# Editing a minibinder against a Beggiatoa histidine phosphatase family protein

This site on a histidine phosphatase family protein from Beggiatoa posed a mixed chemical problem. Nonpolar side chains lay among charged residues and backbone amides, spread over a helix, a strand and adjoining loops. Covering such a surface removes water from oily groups, which is favorable, but also from polar groups, which then need new partners.

Target sequence: MQTTQIFLTRHGETQWNVERRMQGHSDSPLTTMGIAQANALANYLKGYPFSALYSSDLSRAYQTAQAIAATTSLEILTDLRLRERNLGIFQGLTTQELIEKFPQALQNYQNNSDFVVPSGESTRQFFNRCVVCMNEIARQHLGGKVLIVAHGGVLNQFFRYVLNIPLESPRKFSIFNTSLNVFSYQNENWILDSWGNLEHLRSLNALDEL

Starting binder sequence: QPVITIRADSEFFRRLQRRLREAGSDEERARAAAAAARERRRDGDDSSLYILLARFFADEDELRRLLRA

The two are predicted to dock like this:
Amino acid sequence: MQTTQIFLTRHGETQWNVERRMQGHSDSPLTTMGIAQANALANYLKGYPFSALYSSDLSRAYQTAQAIAATTSLEILTDLRLRERNLGIFQGLTTQELIEKFPQALQNYQNNSDFVVPSGESTRQFFNRCVVCMNEIARQHLGGKVLIVAHGGVLNQFFRYVLNIPLESPRKFSIFNTSLNVFSYQNENWILDSWGNLEHLRSLNALDEL
Amino acid sequence: QPVITIRADSEFFRRLQRRLREAGSDEERARAAAAAARERRRDGDDSSLYILLARFFADEDELRRLLRA
Repeated sequence: MQTTQIFLTRHGETQWNVERRMQGHSDSPLTTMGIAQANALANYLKGYPFSALYSSDLSRAYQTAQAIAATTSLEILTDLRLRERNLGIFQGLTTQELIEKFPQALQNYQNNSDFVVPSGESTRQFFNRCVVCMNEIARQHLGGKVLIVAHGGVLNQFFRYVLNIPLESPRKFSIFNTSLNVFSYQNENWILDSWGNLEHLRSLNALDEL
Repeated sequence: QPVITIRADSEFFRRLQRRLREAGSDEERARAAAAAARERRRDGDDSSLYILLARFFADEDELRRLLRA
């Protein structure tokens, strides 16, 4: 039976990552560091035999994918189901602003996977579309290696899916911008091959010395 | 954040995956992940993923207790 390998990464650092503002479906530009992260990842992946490159259509992910497309000659296939969670009325706000403005909605967001953020989506809706998307992509590319550029929430939901972590369990770790994570799909089942690879950022540090 | 690598022991991973799916509580999930971490340590393998996983289900005091067993 053929296997699909999925290489899943988070977009480069954005201005709102630095400011600790919720982004969701709103965008902010990649920082200078975010661009450097994207280029370092692209150089690290140079020569990998990817059969496809997918990206969220949100500009922070798409711009990160463009750096990789430039070194691999792959076309970028966008899929809206790879977008970050729609955070509705929370978008653009810091945690402190959320505490002041929407304390009850924030508590529900944190503690209820079925709570729909006004103008947004629930954690369960987000989880379900991420899983459907990942399964469909994997089935379309049996025997191949596929690169996917998405968002921290997408990586979190898919990690939980593969490891059978309930949606209600609290998140305990951060997902670094451009971390490279590998999953294998075979016979309708997933395994995690590797998680949290940051090797390409060591090369970025070496460039800073020049 | 450290690099966490799961290397191919597909049978070991699938056994843990099944135990997590079948568990009825976070307490059971914490025990399963901690037991996996202890098994990896006894075998001289990297246990970092399983410790990370156990942190989804247990606070630090409970995790410390489970990893000593």

All structures and changes in binding described here were predicted by computation, and none was observed in an experiment. Each variant was made from, and compared with, the best design so far, called the reference. The binder had 69 residues, so all higher residue numbers belong to the target.

## R29->L

The edit R29->L, in the binder's second helix, had a large negative predicted effect. Arginine had rested against target P166, whereas the leucine variant could not be placed reliably on the target. That contact alone hardly explained so large a drop, although the arginine's reach or charge may have mattered. The starting design remained the reference.

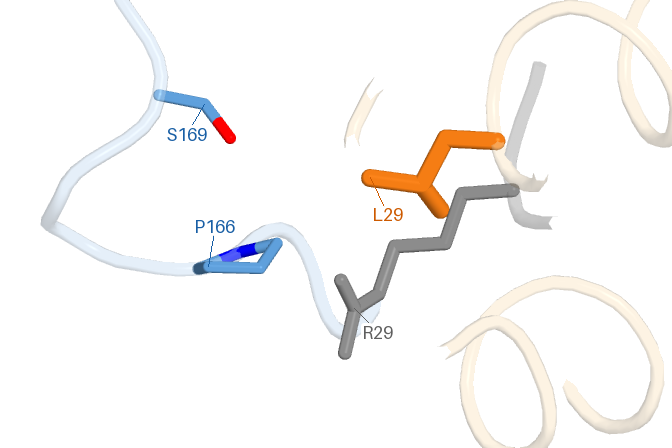
R29->L beside target P166 and S169, with the old side chain in gray, the new one in orange and target residues in blue. Each close-up shows one of several predicted models, with close polar atoms joined by dashes; the text goes by what most predictions agree on, which may be fewer bonds.

## F13->M

With F13->M, in the first helix, the design ranked better and became the reference. Phenylalanine had touched target V162, L163, I191 and L192, of which methionine kept only L192. Binder Q17 gained packing against target L163 but lost a backbone hydrogen bond to N164, and binder L53 lost contact with target I165. The slimmer, flexible side chain may have let its neighbors settle more comfortably.

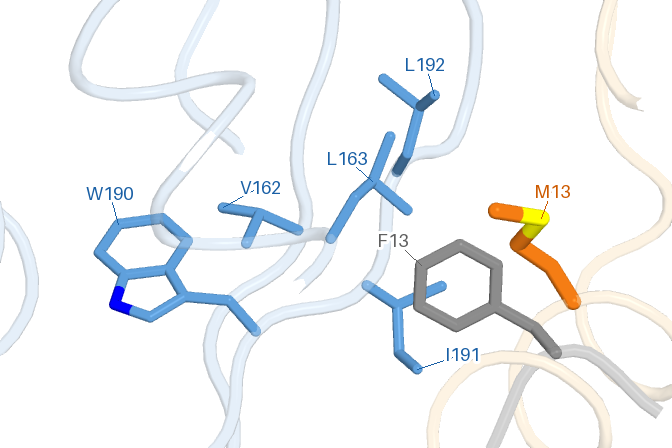
F13->M with target V162, L163, W190, I191 and L192.

## R21->H

R21->H, farther along the first helix, ranked worse and was dropped. Arginine had lain against target N164, which histidine only grazed. The shorter, stiffer side chain probably lacked the reach to meet this polar part of the site.

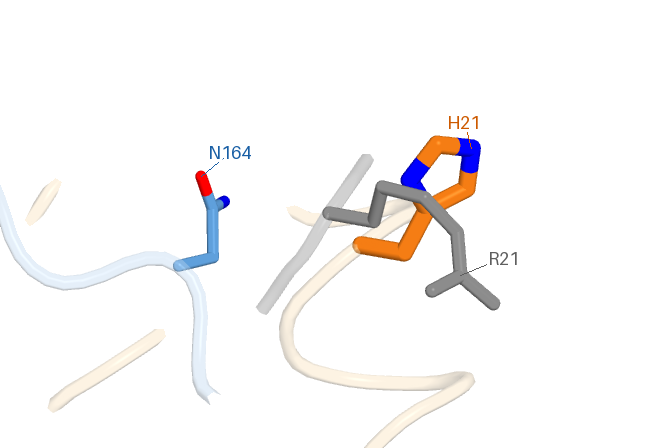
R21->H next to target N164.

## L20->Q

The predicted effect of L20->Q, also in the first helix, was strongly negative, and leucine stayed. It had only skimmed target L163 and N164, yet with glutamine no dependable bound arrangement emerged. Such light contacts did not explain the result. One possibility was that a polar amide disturbed the binder's own nonpolar packing.

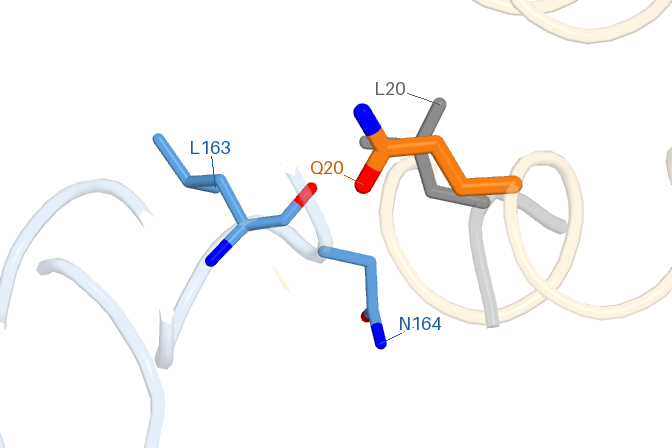
L20->Q near target L163 and N164, with the variant superimposed on the earlier design's pose.

## Q1->M/I6->F

The variant Q1->M/I6->F, with both edits in the N-terminal loop, ranked far better and was carried forward. Glutamine had contacted target F173 and S174, while methionine lay along R171, K172 and F173. Phenylalanine kept position 6's backbone hydrogen bond with target W195 and added packing against L192.

Binder P2 also gained a backbone hydrogen bond with target S174, and binder I4 and L20 met target W195 and N164, respectively, though binder L53 lost target F159. The new nonpolar side chains plausibly seated the loop more closely, but this variant could not divide the credit between them.

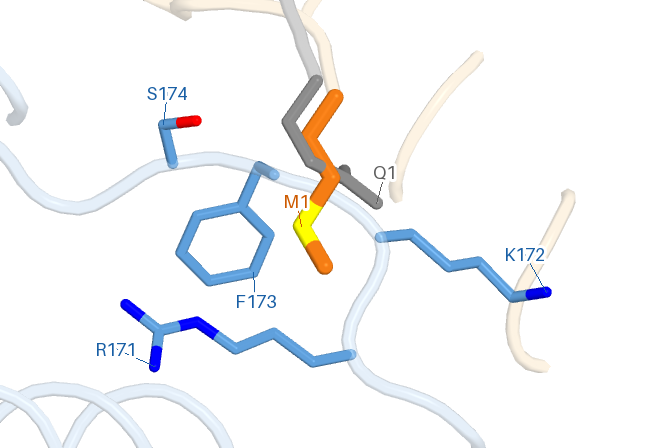
Q1->M with target R171, K172, F173 and S174.

## M1->P/P2->V

At the tip of that loop, M1->P/P2->V had a negative predicted effect and was not kept. Proline at position 1 touched target F176 in place of R171, K172 and F173. Valine at position 2 merely brushed S174, giving up the original proline's backbone hydrogen bond there and its packing on F173. Either methionine's reach or proline's rigidity at position 2 could have been missed.

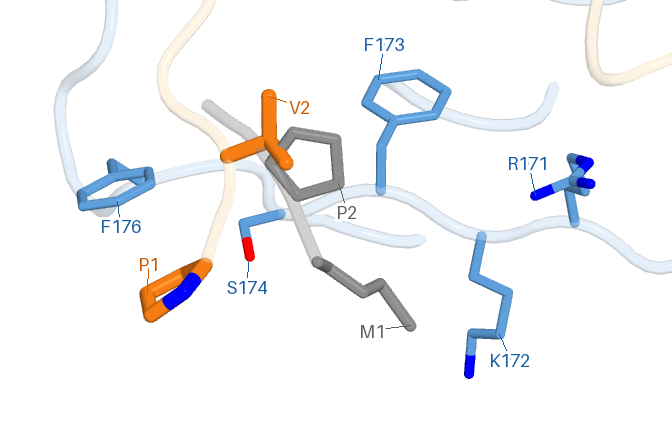
M1->P/P2->V with target R171 through S174 and F176.

## F6->I

F6->I, which restored the starting residue while retaining M1, ranked worse, so phenylalanine stayed. Isoleucine scarcely reached target S194, and both the L192 packing and the W195 backbone hydrogen bond disappeared. Binder M1 also came away from target R171, K172 and F173. This isolated a contribution from F6, whose ring perhaps anchored the wider loop.

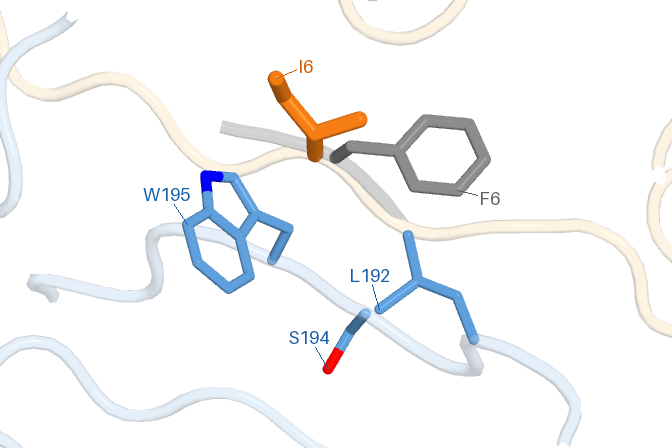
F6->I with target L192, S194 and W195.

## T5->I

For the neighboring loop edit T5->I, the predicted effect was negative and the reference stood. Threonine had hydrogen-bonded to the backbone of target G196; isoleucine, which has no hydroxyl, leaned on N197 instead. Binder P2 lost its backbone bond with target S174, and binder I4 its contact with W195. Since both side chains are beta-branched, the missing hydroxyl was a likely cause.

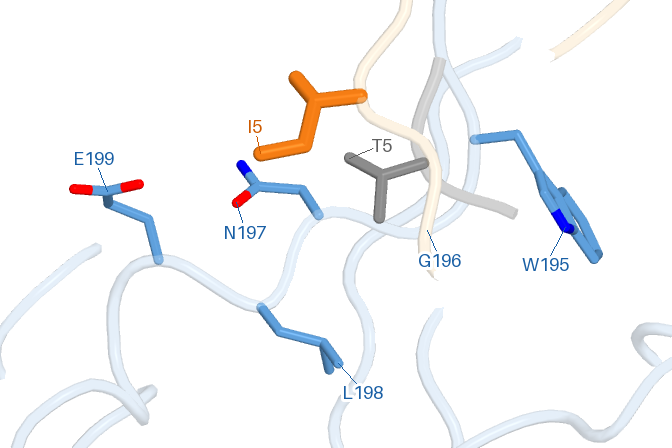
T5->I alongside target W195 through E199.

## F6->L/Q17->S

Pairing a loop edit with one in the first helix, F6->L/Q17->S ranked far worse and was discarded. Leucine kept the backbone bond with target W195 but packed there instead of on L192. Glutamine had hydrogen-bonded to the backbone of target V162, W190 and L192 while touching L163 and I191; serine bonded to N164 instead. The binder shifted on the target, and M1 lost its packing. Serine was probably too short to bridge the target's helix and strand, though its effect was not separated from leucine's.

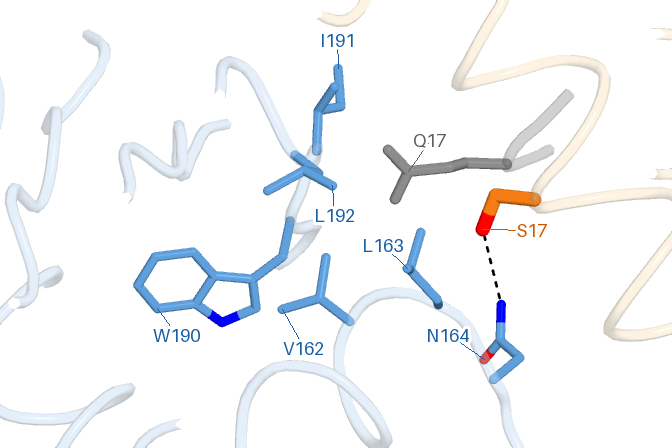
Q17->S with target V162 through N164 and W190 through L192.

## L53->G

A large negative predicted effect followed L53->G in the third helix, and leucine was retained. It had covered target L163 and I165, whereas glycine made no lasting contact. Binder T5 also lost its hydrogen bond to target G196. Removing the side chain likely left a nonpolar gap, and glycine may have loosened the helix as well.

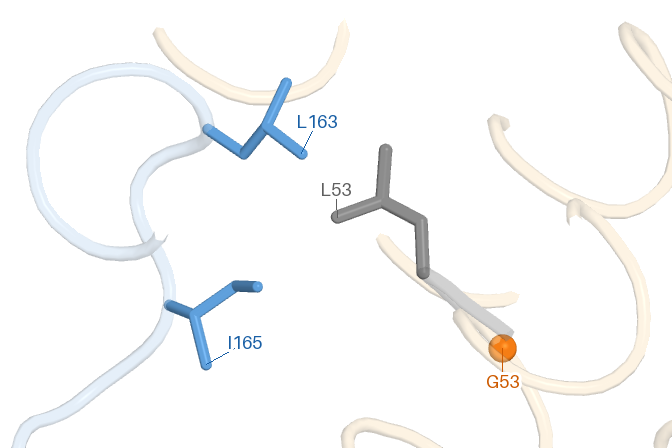
L53->G facing target L163 and I165.

## L49->F

L49->F, a turn earlier in the same helix, ranked far better and became the reference. Leucine had touched target F159, while phenylalanine spanned F159 and L192. Elsewhere, binder I4 gained target F173, binder R29 met N164, and binder F56 exchanged packing on S169 for a backbone hydrogen bond, although binder R55 drew away from K172. The larger ring seemed to fill this hydrophobic patch more completely, with F159 as an aromatic partner.

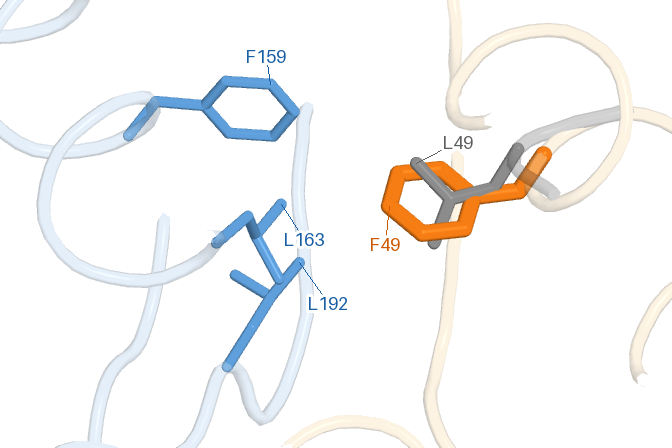
L49->F with target F159, L163 and L192.

## L53->I/R55->Y

The third-helix pair L53->I/R55->Y had a strongly negative predicted effect and was dropped. Isoleucine held on to target L163 but lost I165. Tyrosine settled against target R171, where arginine had made only glancing contact with K172, and binder M1 lost R171, K172 and F173. Beta-branching may have fitted position 53 poorly, or tyrosine may have displaced the N-terminus; the pair could not distinguish these.

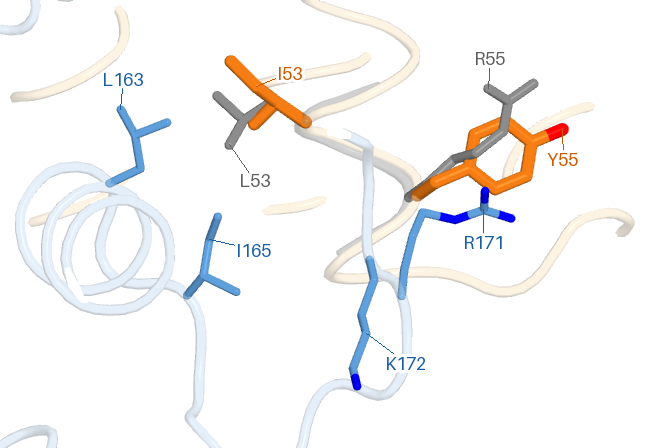
L53->I/R55->Y with target L163, I165, R171 and K172.

## L53->Y

The single edit L53->Y ranked worse, leaving the reference unchanged. Tyrosine preserved packing against target L163 and I165 and added a hydrogen bond to the L163 backbone. However, binder L20 lost target L163 and N164, and binder R29 lost N164. The bulky ring apparently made its new bond at its neighbors' expense.

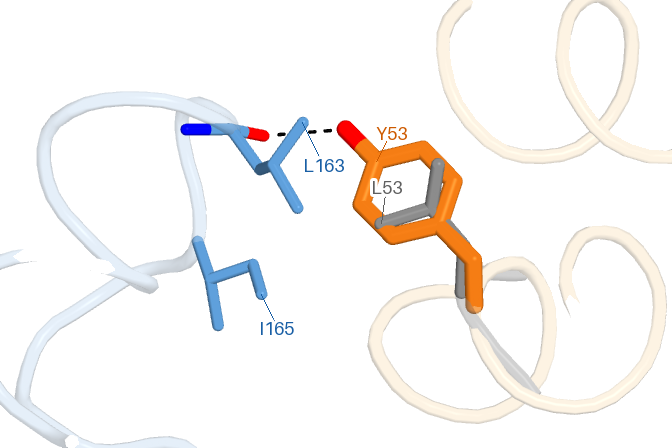
L53->Y facing target L163 and I165.

## A8->L/Q17->R

With A8->L/Q17->R, in the loop and first helix, the design ranked far worse, and neither edit was kept. Leucine preserved the backbone bond with target D193 but moved its packing from D193 to L192. Arginine still bonded to the backbone of target V162 and W190 and gained a backbone bond to N164, but lost glutamine's bond to L192 and its packing on L163 and I191. Binder M1 again lost its packing. Either larger side chain might have crowded the target strand.

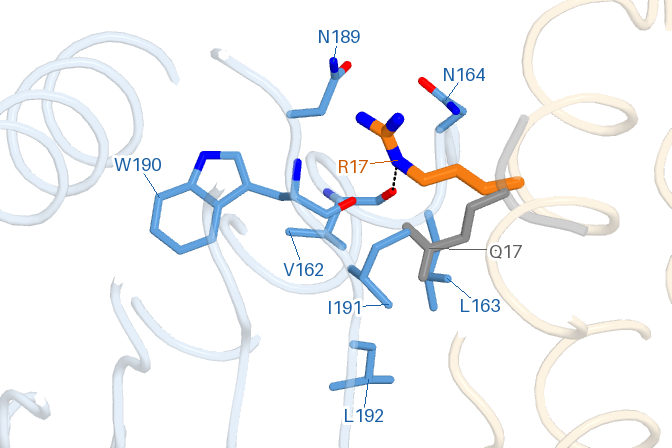
Q17->R with target V162 through N164 and N189 through L192.

## T5->D/F49->L

The predicted effect of T5->D/F49->L, in the loop and third helix, was negative, so the reference stood. Aspartate lost threonine's hydrogen bond to target G196 and made only faint contact with W195 through N197. Leucine kept target F159 but no longer reached L192. Undoing the favorable L49->F edit could have accounted for the drop, leaving aspartate's own effect uncertain.

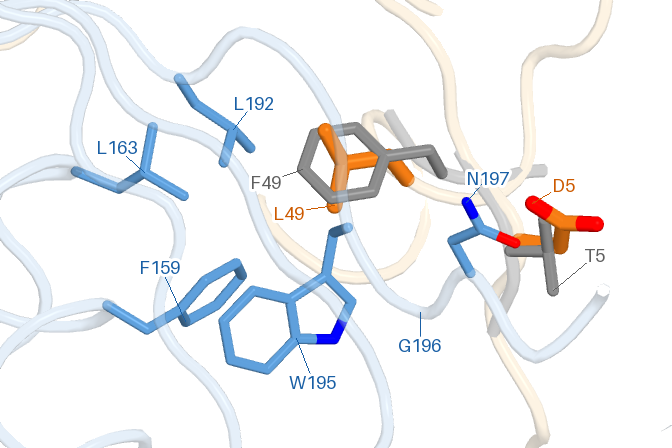
T5->D/F49->L with target F159, L163, L192 and W195 through N197.

## The final design: Q1->M/I6->F/F13->M/L49->F

The best design overall carried Q1->M/I6->F/F13->M/L49->F. It ranked far better than the start, and its interface was predicted with confidence.

Final binder sequence: MPVITFRADSEFMRRLQRRLREAGSDEERARAAAAAARERRRDGDDSSFYILLARFFADEDELRRLLRA

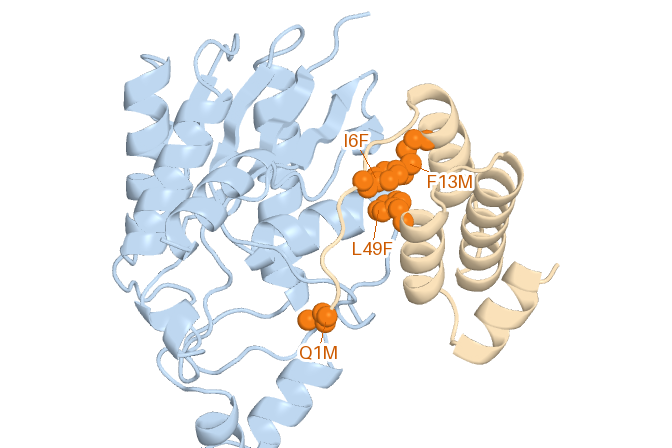
The whole final complex, with the target in pale blue, the binder in pale orange and side chains that differ from the start as orange spheres.

## What the predictions favored

The predictions favored a binder loop that paired its backbone with target S174, D193 and W195, through P2, A8 and F6, respectively. That loop did best with M1 and P2 together at its tip, a hydroxyl at position 5 for target G196, and an aromatic ring at position 6 against L192.

On the binder's third helix, they favored phenylalanine at 49 across target F159 and L192, and a medium-sized leucine at 53 over L163 and I165. Binder L52, F56 and F57 extended this nonpolar face but were never varied. The first helix did best with flexible methionine at 13, leucine at 20 and arginine at 21. Its Q17 linked backbone groups of the target's helix and strand, although it was only tested in paired edits.

The changes to avoid, by these predictions, were glycine or tyrosine at binder position 53, isoleucine at 5 or 6, glutamine at 20, histidine at 21 and leucine at 29. Added bulk was favored where it reached target L192 from positions 6 and 49, but elsewhere a larger side chain or an extra contact was no guarantee of better predicted binding.